On this target, a tryptophan stood out from the surface like a doorstop, broad and greasy, and any binder landing here had to decide what to do with it. The target was alpha-ribazole phosphatase from Nevskiales, a relative of the enzymes that remove a phosphate during vitamin B12 synthesis. The binder was a 66-residue miniprotein. Every structure and every effect on binding described here came from computation, and laboratory experiments might tell a different story.

The target sequence: MHVGLLRHGETLLPGRYCGRTDVLLSEQGHSAMSAVLAGSSWQRVISSPLSRCAHFAQAYAADHGIACALDARWCELDFGEWENSSAAELQARDAQRLGDFWRDPLANPPPGGERLQSLQARVSAAWEEALTQAREENLLIVTHGGPLRVLLAQQRGLPLGQCLQMEVPLASLRLIEC

The starting binder: SEEEEKEREKKEFRKMMKVMEENEVREFAEEEGVPEDSPEGQEFRKKFQGRAKVHERMMFDPGFFQ

The two are predicted to dock like this:
């Protein structure tokens, strides 16, 4: 049995920080996600409730006759005051705190946003539950960059403060054998 | 073109980050009382390089934080 980890594809707001900002997938993003799942077979789908994940996951599950559940623990990091801002806009208005974040994201969360430690805690809890379910069925999880970076860094023994170094392309699928 | 302009901006950004890297390694080495090319200095440089790659992606990868 295995778990598939799928990051959503391109959205309609490229270049903007989107945690709780509920942006939709572009047509290209949706197509890329479909393409990477071609020829795969799943018995259950769990998805972030954010539209860029849930719209794809629900449509895919309906088309394949698969059960689909939404789990908010798979949501992207809450970027707080940085939501729906570009890097250029943040550099102009919040350069010091943006610099603090990339130098030490553990100590310097987005202002008004979520700490990496909180993201790790909720994703780890959801992951442990998913591993239990995956003993009996192949499970597809549809989520975002932040959750995947945290999870994959943990599996590699990389310290949490370095999780942003994990490469997780848009519309990429990673298989974990269980 | 827009693609050529973005590549020029990335090159300038990488030059800036390299200058910052050399300054940060020098400051670290002075504070710790070690040579820049010591095992400690080399480890610091590697850690900085990892963060610098993240910073570049934060600035230029349109999907990085979604």
């Amino acid at each position: 049995m295995h778990v598939g980890l799928l990051r959503h594809g391109e959205t309609l707001l490229p270049g903007r920080y989107c945690g709780r900002t509920d942006v939709l997938l572009s047509e290209q993003g949706h197509s890329a996600m479909s393409a990477v799942l071609a020829g795969s077979s799943w018995q259950r789908v769990i998805s972030s409730p954010l539209s860029r994940c849930a719209h794809f996951a629900q449509a895919y599950a309906a088309d394949h006759g698969i059960a689909c559940a939404l789990d908010a623990r798979w949501c992207e990091l809450d970027f707080g005051e940085w939501e729906n801002s570009s890097a250029a806009e943040l550099q102009a208005r919040d350069a010091q705190r943006l610099g603090d974040f990339w130098r030490d994201p553990l100590a310097n969360p987005p202002p008004g946003g979520e700490r990496l430690q909180s993201l790790q805690a909720r994703v780890s809890a959801a992951w442990e539950e998913a591993l239990t379910q995956a003993r009996e069925e192949n499970l597809l999880i549809v989520t975002h960059g932040g959750p995947l970076r945290v999870l994959l860094a943990q599996q590699r023994g990389l310290p949490l403060g370095q999780c942003l170094q994990m490469e997780v392309p848009l519309a990429s699928l990673r298989l974990i054998e269980c | 073109s827009e693609e050529e302009e973005k590549e020029r901006e990335k090159k300038e950004f990488r030059k800036m980050m390299k200058v910052m890297e050399e300054n940060e390694v020098r400051e670290f080495a002075e504070e710790e009382g070690v040579p820049e090319d010591s095992p400690e200095g080399q480890e610091f440089r590697k850690k900085f390089q990892g963060r610098a790659k993240v910073h570049e992606r934060m600035m230029f990868d349109p999907g990085f934080f979604q």

The tryptophan was the target's Trp102. In the starting model, two binder helices covered it with Met17, Met20, Phe48, His55 and Met58. The binder's C-terminal tail, residues 62 to 66, ran along a groove lined by the target's Arg7, Pro14, Gly15, Cys18 and Arg149. Each mutant below was built on the current lead, the best design up to that point.

## Phe65Met

Phe65 sat in the binder's tail, its ring packed among the target's Tyr17, Phe79, Phe101 and Leu164. Its backbone also bonded to that of the target's Cys18. The substitution swapped a rigid ring for a flexible, still greasy chain.

Computed binding went up, and this mutant became the current lead. Met65 kept the three aromatic neighbors and the Cys18 bond but lost Leu164. Two backbone bonds nearby, from Phe64 to Arg7 and from Gln66 to His8, disappeared, while the binder's Arg57 gained a salt bridge with the target's Glu167. That new charge pairing may have outweighed the losses.

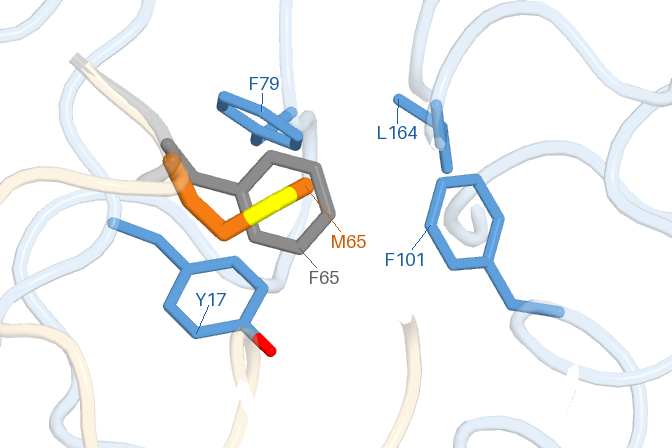
Phe65Met in close-up, with the old side chain gray, the new one orange and the target's Tyr17, Phe79, Phe101 and Leu164 blue. Dashes in these pictures mark polar contacts in a single prediction; only those that persist from model to model count as bonds in the text.

## Met16Arg, Lys47His and Arg51His

Met16 on helix 1 and Lys47 on helix 2 had no steady contact with the target. Arg51, on helix 2, packed against the target's Trp102 and Arg103.

The mutant ranked better, and all three substitutions were carried forward. His51 kept both neighbors and added a side-chain hydrogen bond to the backbone of Trp102. His47 only grazed the target's Gln162, and Arg16 touched nothing. Replacing Arg51 probably eased a repulsion with the target's Arg103, though the three changes were never separated.

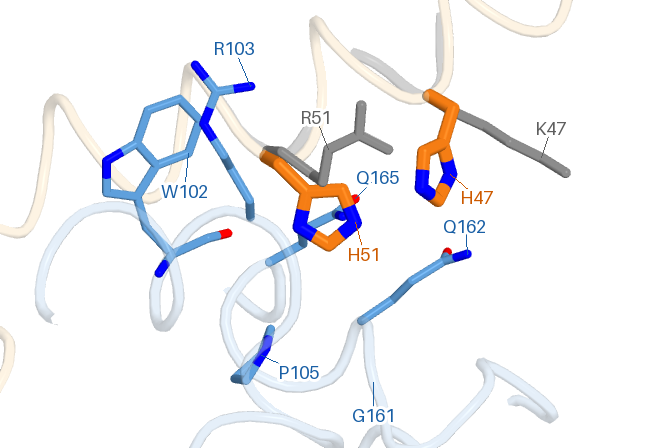
Arg51His and Lys47His, shown with the target's Trp102, Arg103, Pro105, Gly161, Gln162 and Gln165.

## Glu24Asp, Glu27Ala and Glu43Ala

Glu24, on helix 1, formed a salt bridge with the target's Arg103. Glu27 and Glu43 lay on helices 1 and 2, away from any steady contact.

The predicted effect was positive, and the trio joined the current lead. Asp24 held the same salt bridge, and the two alanines touched nothing, as the glutamates had before them. The contacts did not explain the gain.

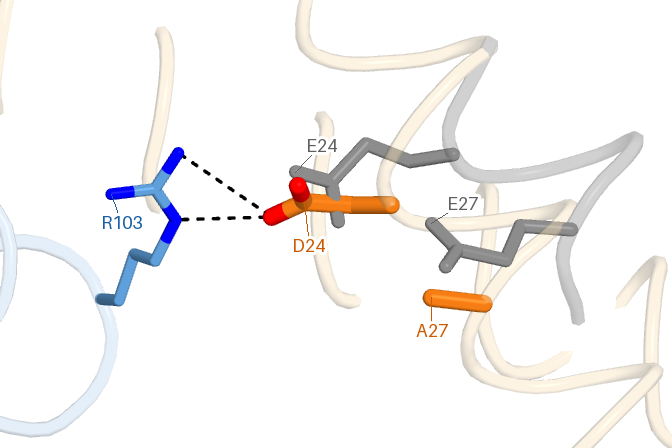
Glu24Asp and Glu27Ala, shown with the target's Arg103.

## Val54Leu, Arg57Leu and Gln66Glu

Val54, on helix 2, packed on the target's Leu164 and Gln165. Arg57, a turn further along, paired with Glu167. Gln66, at the end of the tail, was the busiest residue: its side chain bonded to the target's Thr11 and to the backbone of Leu13 and Arg16, and its own backbone bonded to Arg7 and Gly145.

This mutant was expected to be a far weaker binder, so the current lead stood. The model no longer settled on a reliable placement, leaving no contacts to read. Leucine at 57 could not have paired with Glu167, which may be part of the trouble.

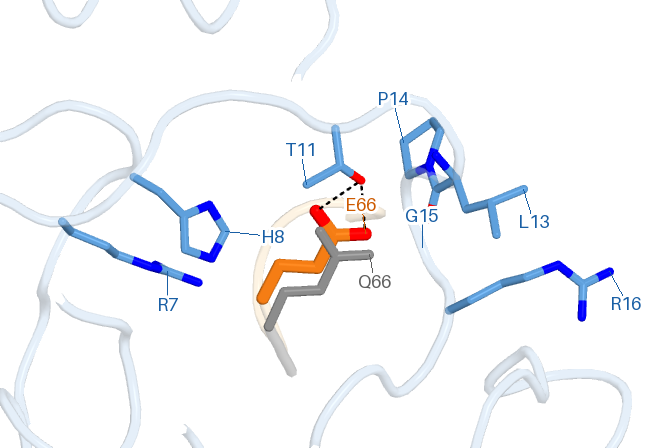
Gln66Glu, shown with the target's Arg7, His8, Thr11, Leu13, Pro14, Gly15 and Arg16.

## Met17Glu, Arg57Ile and Met59Ala

Met17, on helix 1, packed on the target's Trp102. On helix 2, Arg57 held its salt bridge with Glu167, and Met59 rested on Ala87.

Computed binding went down sharply, and the current lead was kept. Again the placement could not be trusted. Glu17 would have set a charge against a greasy ring while isoleucine gave up the charge at 57; either could have hurt.

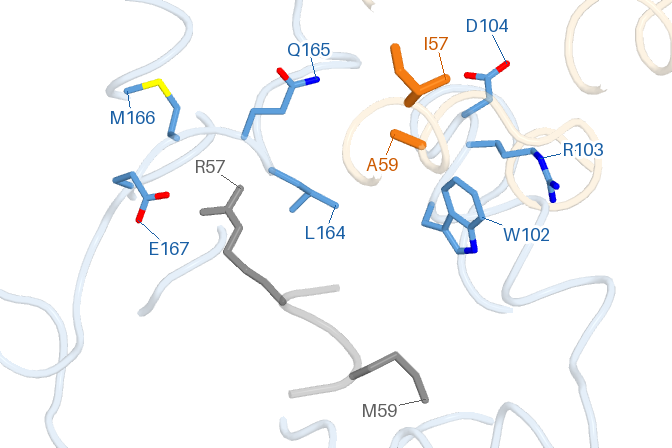
Arg57Ile and Met59Ala, laid onto the earlier design's pose, with the target's Trp102, Arg103, Asp104, Leu164, Gln165, Met166 and Glu167.

## His51Gln

This substitution stood alone. His51, on helix 2, packed on the target's Trp102 and Arg103, and its side chain bonded to the backbone of Trp102.

The change was predicted to boost binding, and Gln51 entered the current lead. It kept the Trp102 packing and backbone bond, let go of Arg103, and gained a hydrogen bond to the target's Gln165. One amide meeting another, each able to give and take hydrogen bonds, probably suited this polar edge.

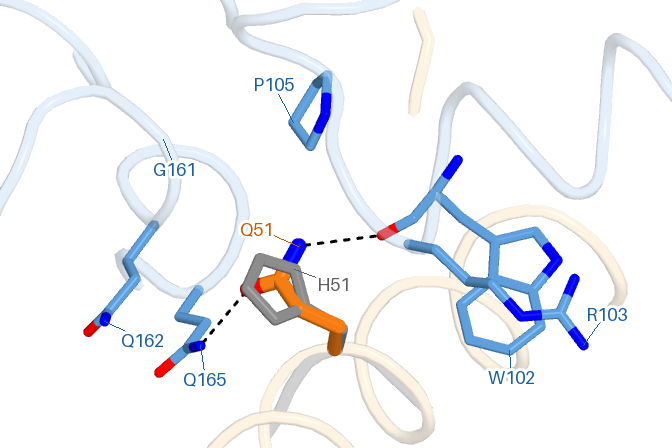
His51Gln, shown with the target's Trp102, Arg103, Pro105, Gly161, Gln162 and Gln165.

## Gln51Ile, Pro62Phe and Gly63Thr

Gln51 had its bonds to the target's Trp102 backbone and Gln165. Pro62, opening the tail, packed on Pro14 and shared a backbone bond with Gly15. Gly63 bonded through its backbone to Arg7.

The mutant ranked much worse, and nothing was carried forward. No dependable pose emerged. Isoleucine's side chain cannot hydrogen bond, so Gln51's bonds had no replacement, but the bulkier tail residues may have mattered as much.

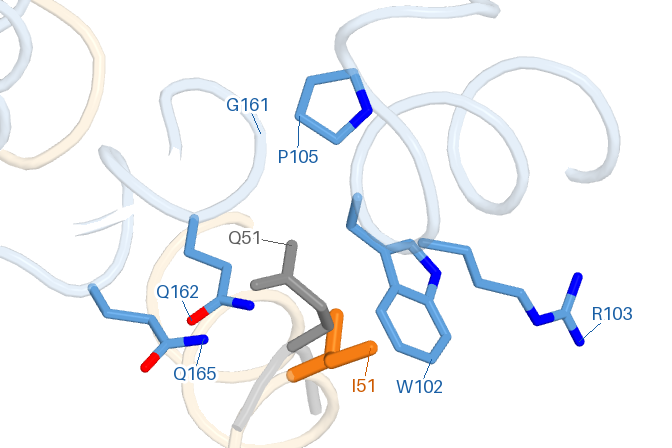
Gln51Ile, shown with the target's Trp102, Arg103, Pro105, Gly161, Gln162 and Gln165.

## Lys11Glu, Asp24Glu and Gln51Ala

Lys11, on helix 1, was free of the target. Asp24 paired with the target's Arg103, and Gln51 bonded to the Trp102 backbone and Gln165.

The predicted effect was negative, and the current lead remained. Glu24 preserved the salt bridge, and Glu11 touched nothing. Ala51 still packed on Trp102 but had lost both hydrogen bonds, the likeliest cost. The binder's Met20 also came off Arg103.

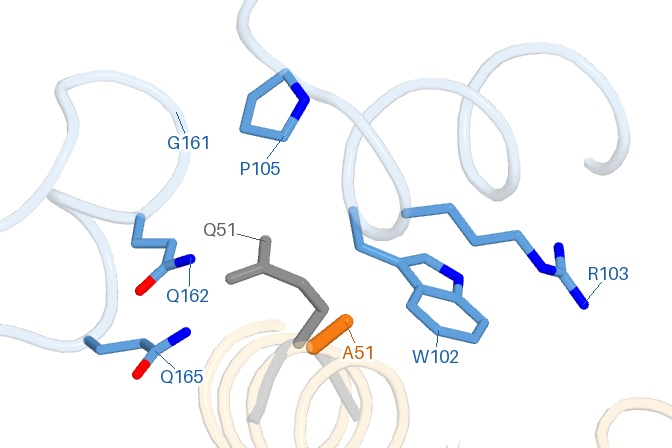
Gln51Ala, shown with the target's Trp102, Arg103, Pro105, Gly161, Gln162 and Gln165.

## Ala52Val, Arg57Thr and Met58Ile

All three sat on helix 2. Ala52 brushed the target's Trp102. Arg57 paired with Glu167, though it also lay near the like-charged Arg149. Met58 packed on Leu98, Phe101 and Trp102.

Binding was predicted to diminish greatly, so the substitutions were dropped. The model gave no convincing placement. Threonine's lack of charge at 57 may have contributed, as may the stiffer, branched isoleucine at 58.

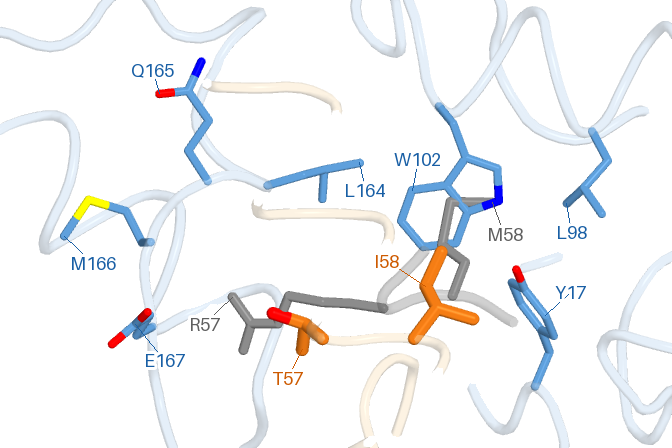
Met58Ile and Arg57Thr, shown with the target's Tyr17, Leu98, Trp102, Leu164, Gln165, Met166 and Glu167.

## Phe48Ala, Gln51Leu and Arg57Asp

Phe48, on helix 2, laid its ring on the target's Trp102. Gln51 made its two hydrogen bonds next door, and Arg57 its salt bridge with Glu167.

As modelled, this was a much weaker binder, and the current lead held. Ala48 and Asp57 had no steady contacts, and Leu51 only skimmed Trp102, Arg103 and Gln165. Helix 1 suffered too: Met20 left Trp102 and Arg103, and Asp24 lost its salt bridge. A small alanine and a negative charge facing Glu167 were both plausible causes.

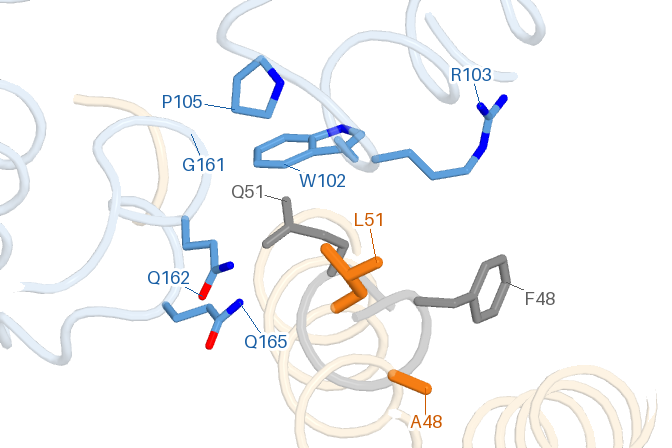
Gln51Leu and Phe48Ala, shown with the target's Trp102, Arg103, Pro105, Gly161, Gln162 and Gln165.

## Asp24Glu, Val54Lys and Arg57Glu

Asp24 paired with the target's Arg103, Val54 packed on Leu164 and Gln165, and Arg57 paired with Glu167.

Computed binding fell a long way, and none of the three was kept. The pose was unreliable once more. Glu57 would have turned an attraction to Glu167 into a repulsion, a probable contributor, while Lys54 put a charge where a greasy side chain had been.

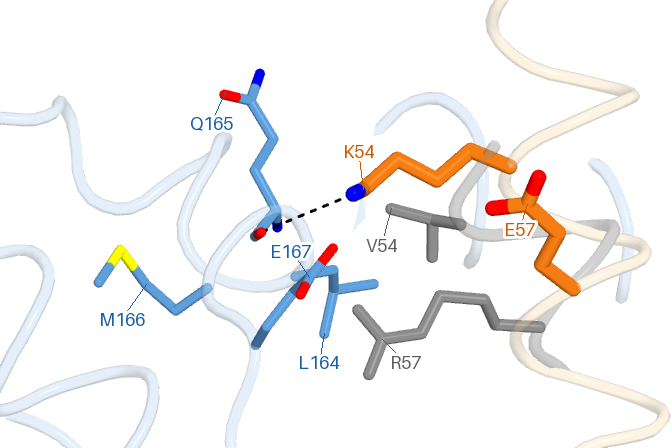
Val54Lys and Arg57Glu, shown with the target's Leu164, Gln165, Met166 and Glu167.

## Met59Phe, Pro62Ala and Phe64Ile

Met59, on helix 2, rested on the target's Ala87. In the tail, Pro62 packed on Pro14 and bonded to the Gly15 backbone, while Phe64 packed on Arg149 and Leu164 and bonded through its backbone to Arg149.

This mutant ranked worse, leaving the current lead in place. Phe59 reached further, to Ala87, Ala88 and Gln91, and Ala62 kept both of its contacts. Ile64 kept only the backbone bond. Losing the ring's packing on Arg149 may have cost more than Phe59 gained, but Met20 had also left Trp102 and Arg103.

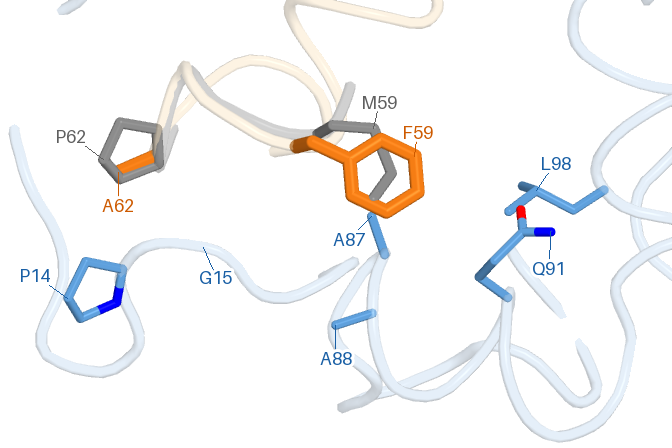
Met59Phe and Pro62Ala, shown with the target's Pro14, Gly15, Ala87, Ala88, Gln91 and Leu98.

## Asp24Glu, Val54Ala and Pro62Asp

Asp24 held the target's Arg103, Val54 covered Leu164 and Gln165, and Pro62 packed on Pro14 with its backbone bond to Gly15.

The combination was expected to be a weaker binder and was set aside. Glu24 merely skimmed Arg103, Ala54 reached only Leu164, and Asp62 lost the Gly15 bond. Some new contacts appeared, including a bond from Gln51's side chain to the Gly161 backbone. The smaller alanine and weakened charge pairing probably counted for more.

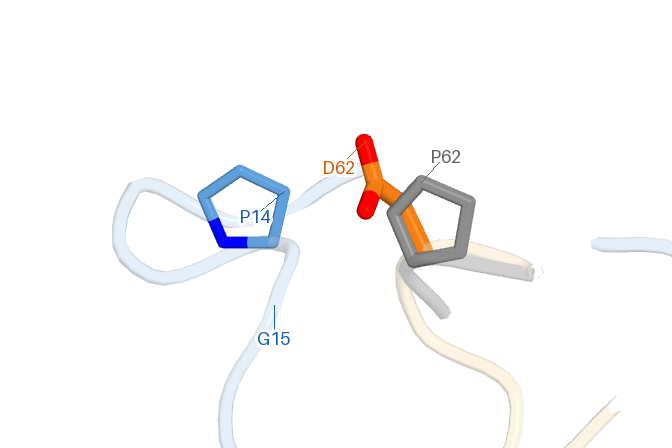
Pro62Asp, shown with the target's Pro14 and Gly15.

## Arg57Gln, Pro62Val and Phe64Met

Arg57 paired with the target's Glu167, Pro62 sat on Pro14 and bonded to Gly15, and Phe64 packed on Arg149 and Leu164.

The predicted effect was strongly negative, and the current lead survived. Gln57 had only a fleeting touch on Leu164. Val62 kept Pro14 but not the Gly15 bond, and Met64 kept Arg149 but not Leu164. Glutamine is polar but uncharged, so the lost salt bridge was a likely factor.

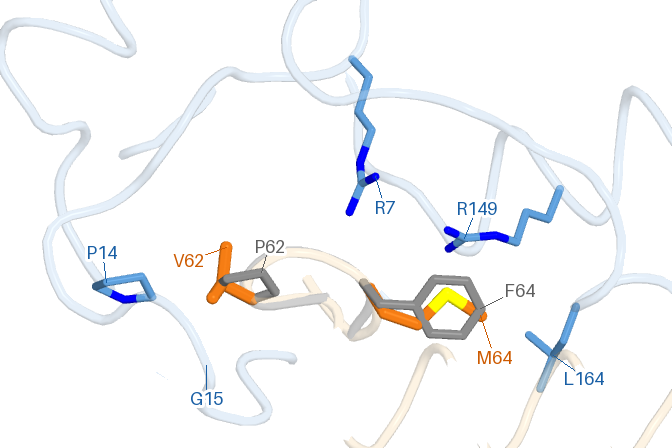
Phe64Met and Pro62Val, shown with the target's Arg7, Pro14, Gly15, Arg149 and Leu164.

## Asp24Glu, Gln51Ala and Met65Phe

Asp24 paired with the target's Arg103, and Gln51 made its two hydrogen bonds. Met65 lay among Tyr17, Phe79 and Phe101; this substitution restored the original phenylalanine.

Computed binding went down, so all three were discarded. Phe65 recovered Leu164, the tail's backbone bonds to Arg7 and His8 returned, and Glu24 kept its salt bridge. Ala51, however, had no hydrogen bonds, which probably weighed against the mutant.

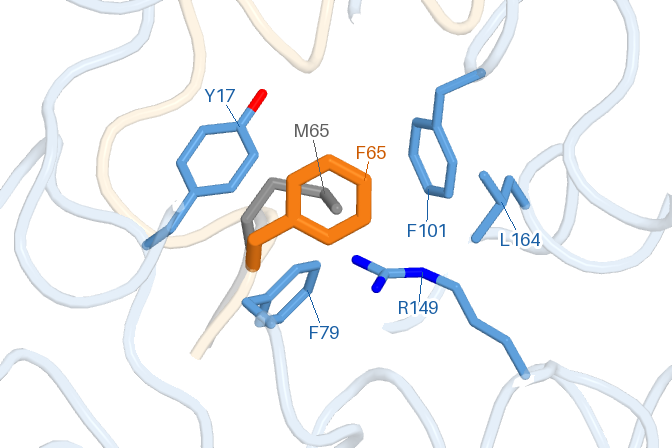
Met65Phe, shown with the target's Tyr17, Phe79, Phe101, Arg149 and Leu164.

## Met17Gln, Met59Ala and Phe64Tyr

Met17 packed on the target's Trp102, Met59 on Ala87, and Phe64 on Arg149 and Leu164.

Predicted binding was essentially unchanged, and the current lead was retained. Gln17 and Ala59 made only passing contact. Tyr64 stayed on Arg149, and its side chain bonded to the backbone of Leu164 and Met166. Tyrosine's added hydroxyl may have offset the thinner packing elsewhere.

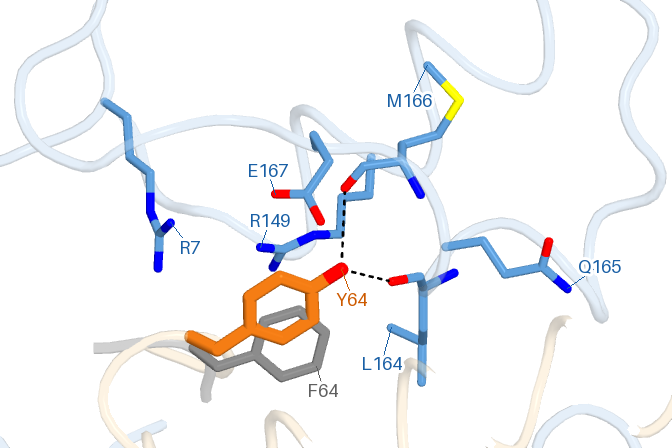
Phe64Tyr, shown with the target's Arg7, Arg149, Leu164, Gln165, Met166 and Glu167.

## His47Glu, Gln51Met and His55Phe

These lay along helix 2. His47 packed on the target's Gln162, Gln51 bonded to the Trp102 backbone and Gln165, and His55 both packed on Trp102 and hydrogen bonded to it.

The mutant ranked worse, and the current lead stayed put. Met51 packed on Trp102, Pro105 and Gln165, and Phe55 on Leu98 and Trp102, but the hydrogen bonds at both positions were gone. Extra greasy contact apparently did not repay that polar loss.

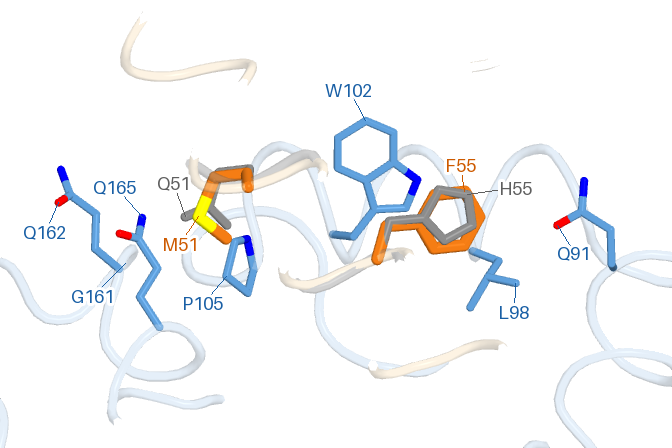
Gln51Met and His55Phe, shown with the target's Gln91, Leu98, Trp102, Pro105, Gly161, Gln162 and Gln165.

## Pro62Lys

Pro62 was changed alone. It packed on the target's Pro14 and shared a backbone bond with Gly15.

The computed ranking barely moved, and the proline was kept. Lys62 packed on both Pro14 and Gly15 and preserved the backbone bond, which may be why the swap made so little difference.

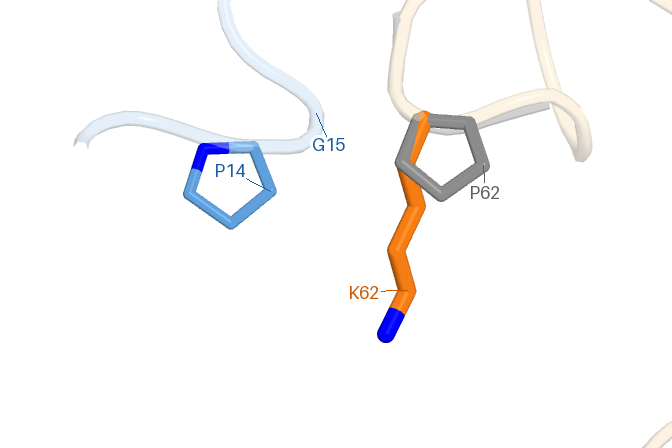
Pro62Lys, shown with the target's Pro14 and Gly15.

## What this target wants

The best design overall was the His51Gln mutant, which also carried Phe65Met, Met16Arg, Lys47His, Glu24Asp, Glu27Ala and Glu43Ala. It was predicted to bind far better than the start.

The final binder: SEEEEKEREKKEFRKRMKVMEENDVRAFAEEEGVPEDSPEGQAFRKHFQGQAKVHERMMFDPGFMQ

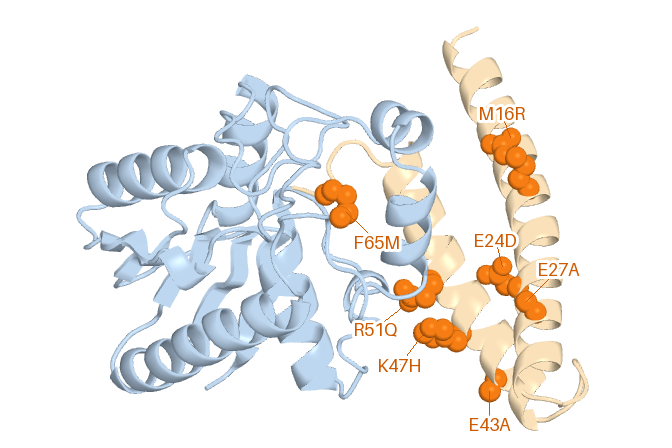
The whole final complex, with the target pale blue, the binder pale orange and the side chains that differ from the start as orange spheres.

The predictions favored covering the target's Trp102 with greasy side chains from both helices, Met17, Met20, Phe48 and Met58, with His55 adding a hydrogen bond. Position 17 had some latitude, since glutamine appeared there in a mutant that held level.

At position 51, they favored a side chain that both packs on Trp102 and hydrogen bonds. Glutamine beat histidine in a direct comparison, and every mutant with a greasy residue there ranked worse, though always alongside other changes.

Position 57 called for arginine, facing the target's Glu167. Every mutant that replaced it fell far behind, whether the newcomer was greasy, polar or negative. Each carried other substitutions too, so the case is strong but not isolated.

An acid at position 24 suited the target's Arg103; aspartate was in the best design, but its edge over glutamate was never tested alone. Valine at 54 fitted beside Leu164, and the alternatives arrived only in losing combinations.

In the tail, methionine at 65 outdid phenylalanine in a direct test among Tyr17, Phe79 and Phe101. An aromatic residue looked best at 64, over Arg149. Position 62 accepted lysine in place of proline, while Gln66, with its many hydrogen bonds, seemed best left alone. The things to avoid were losing the positive charge at 57 and trading hydrogen bonds beside Trp102 for grease alone.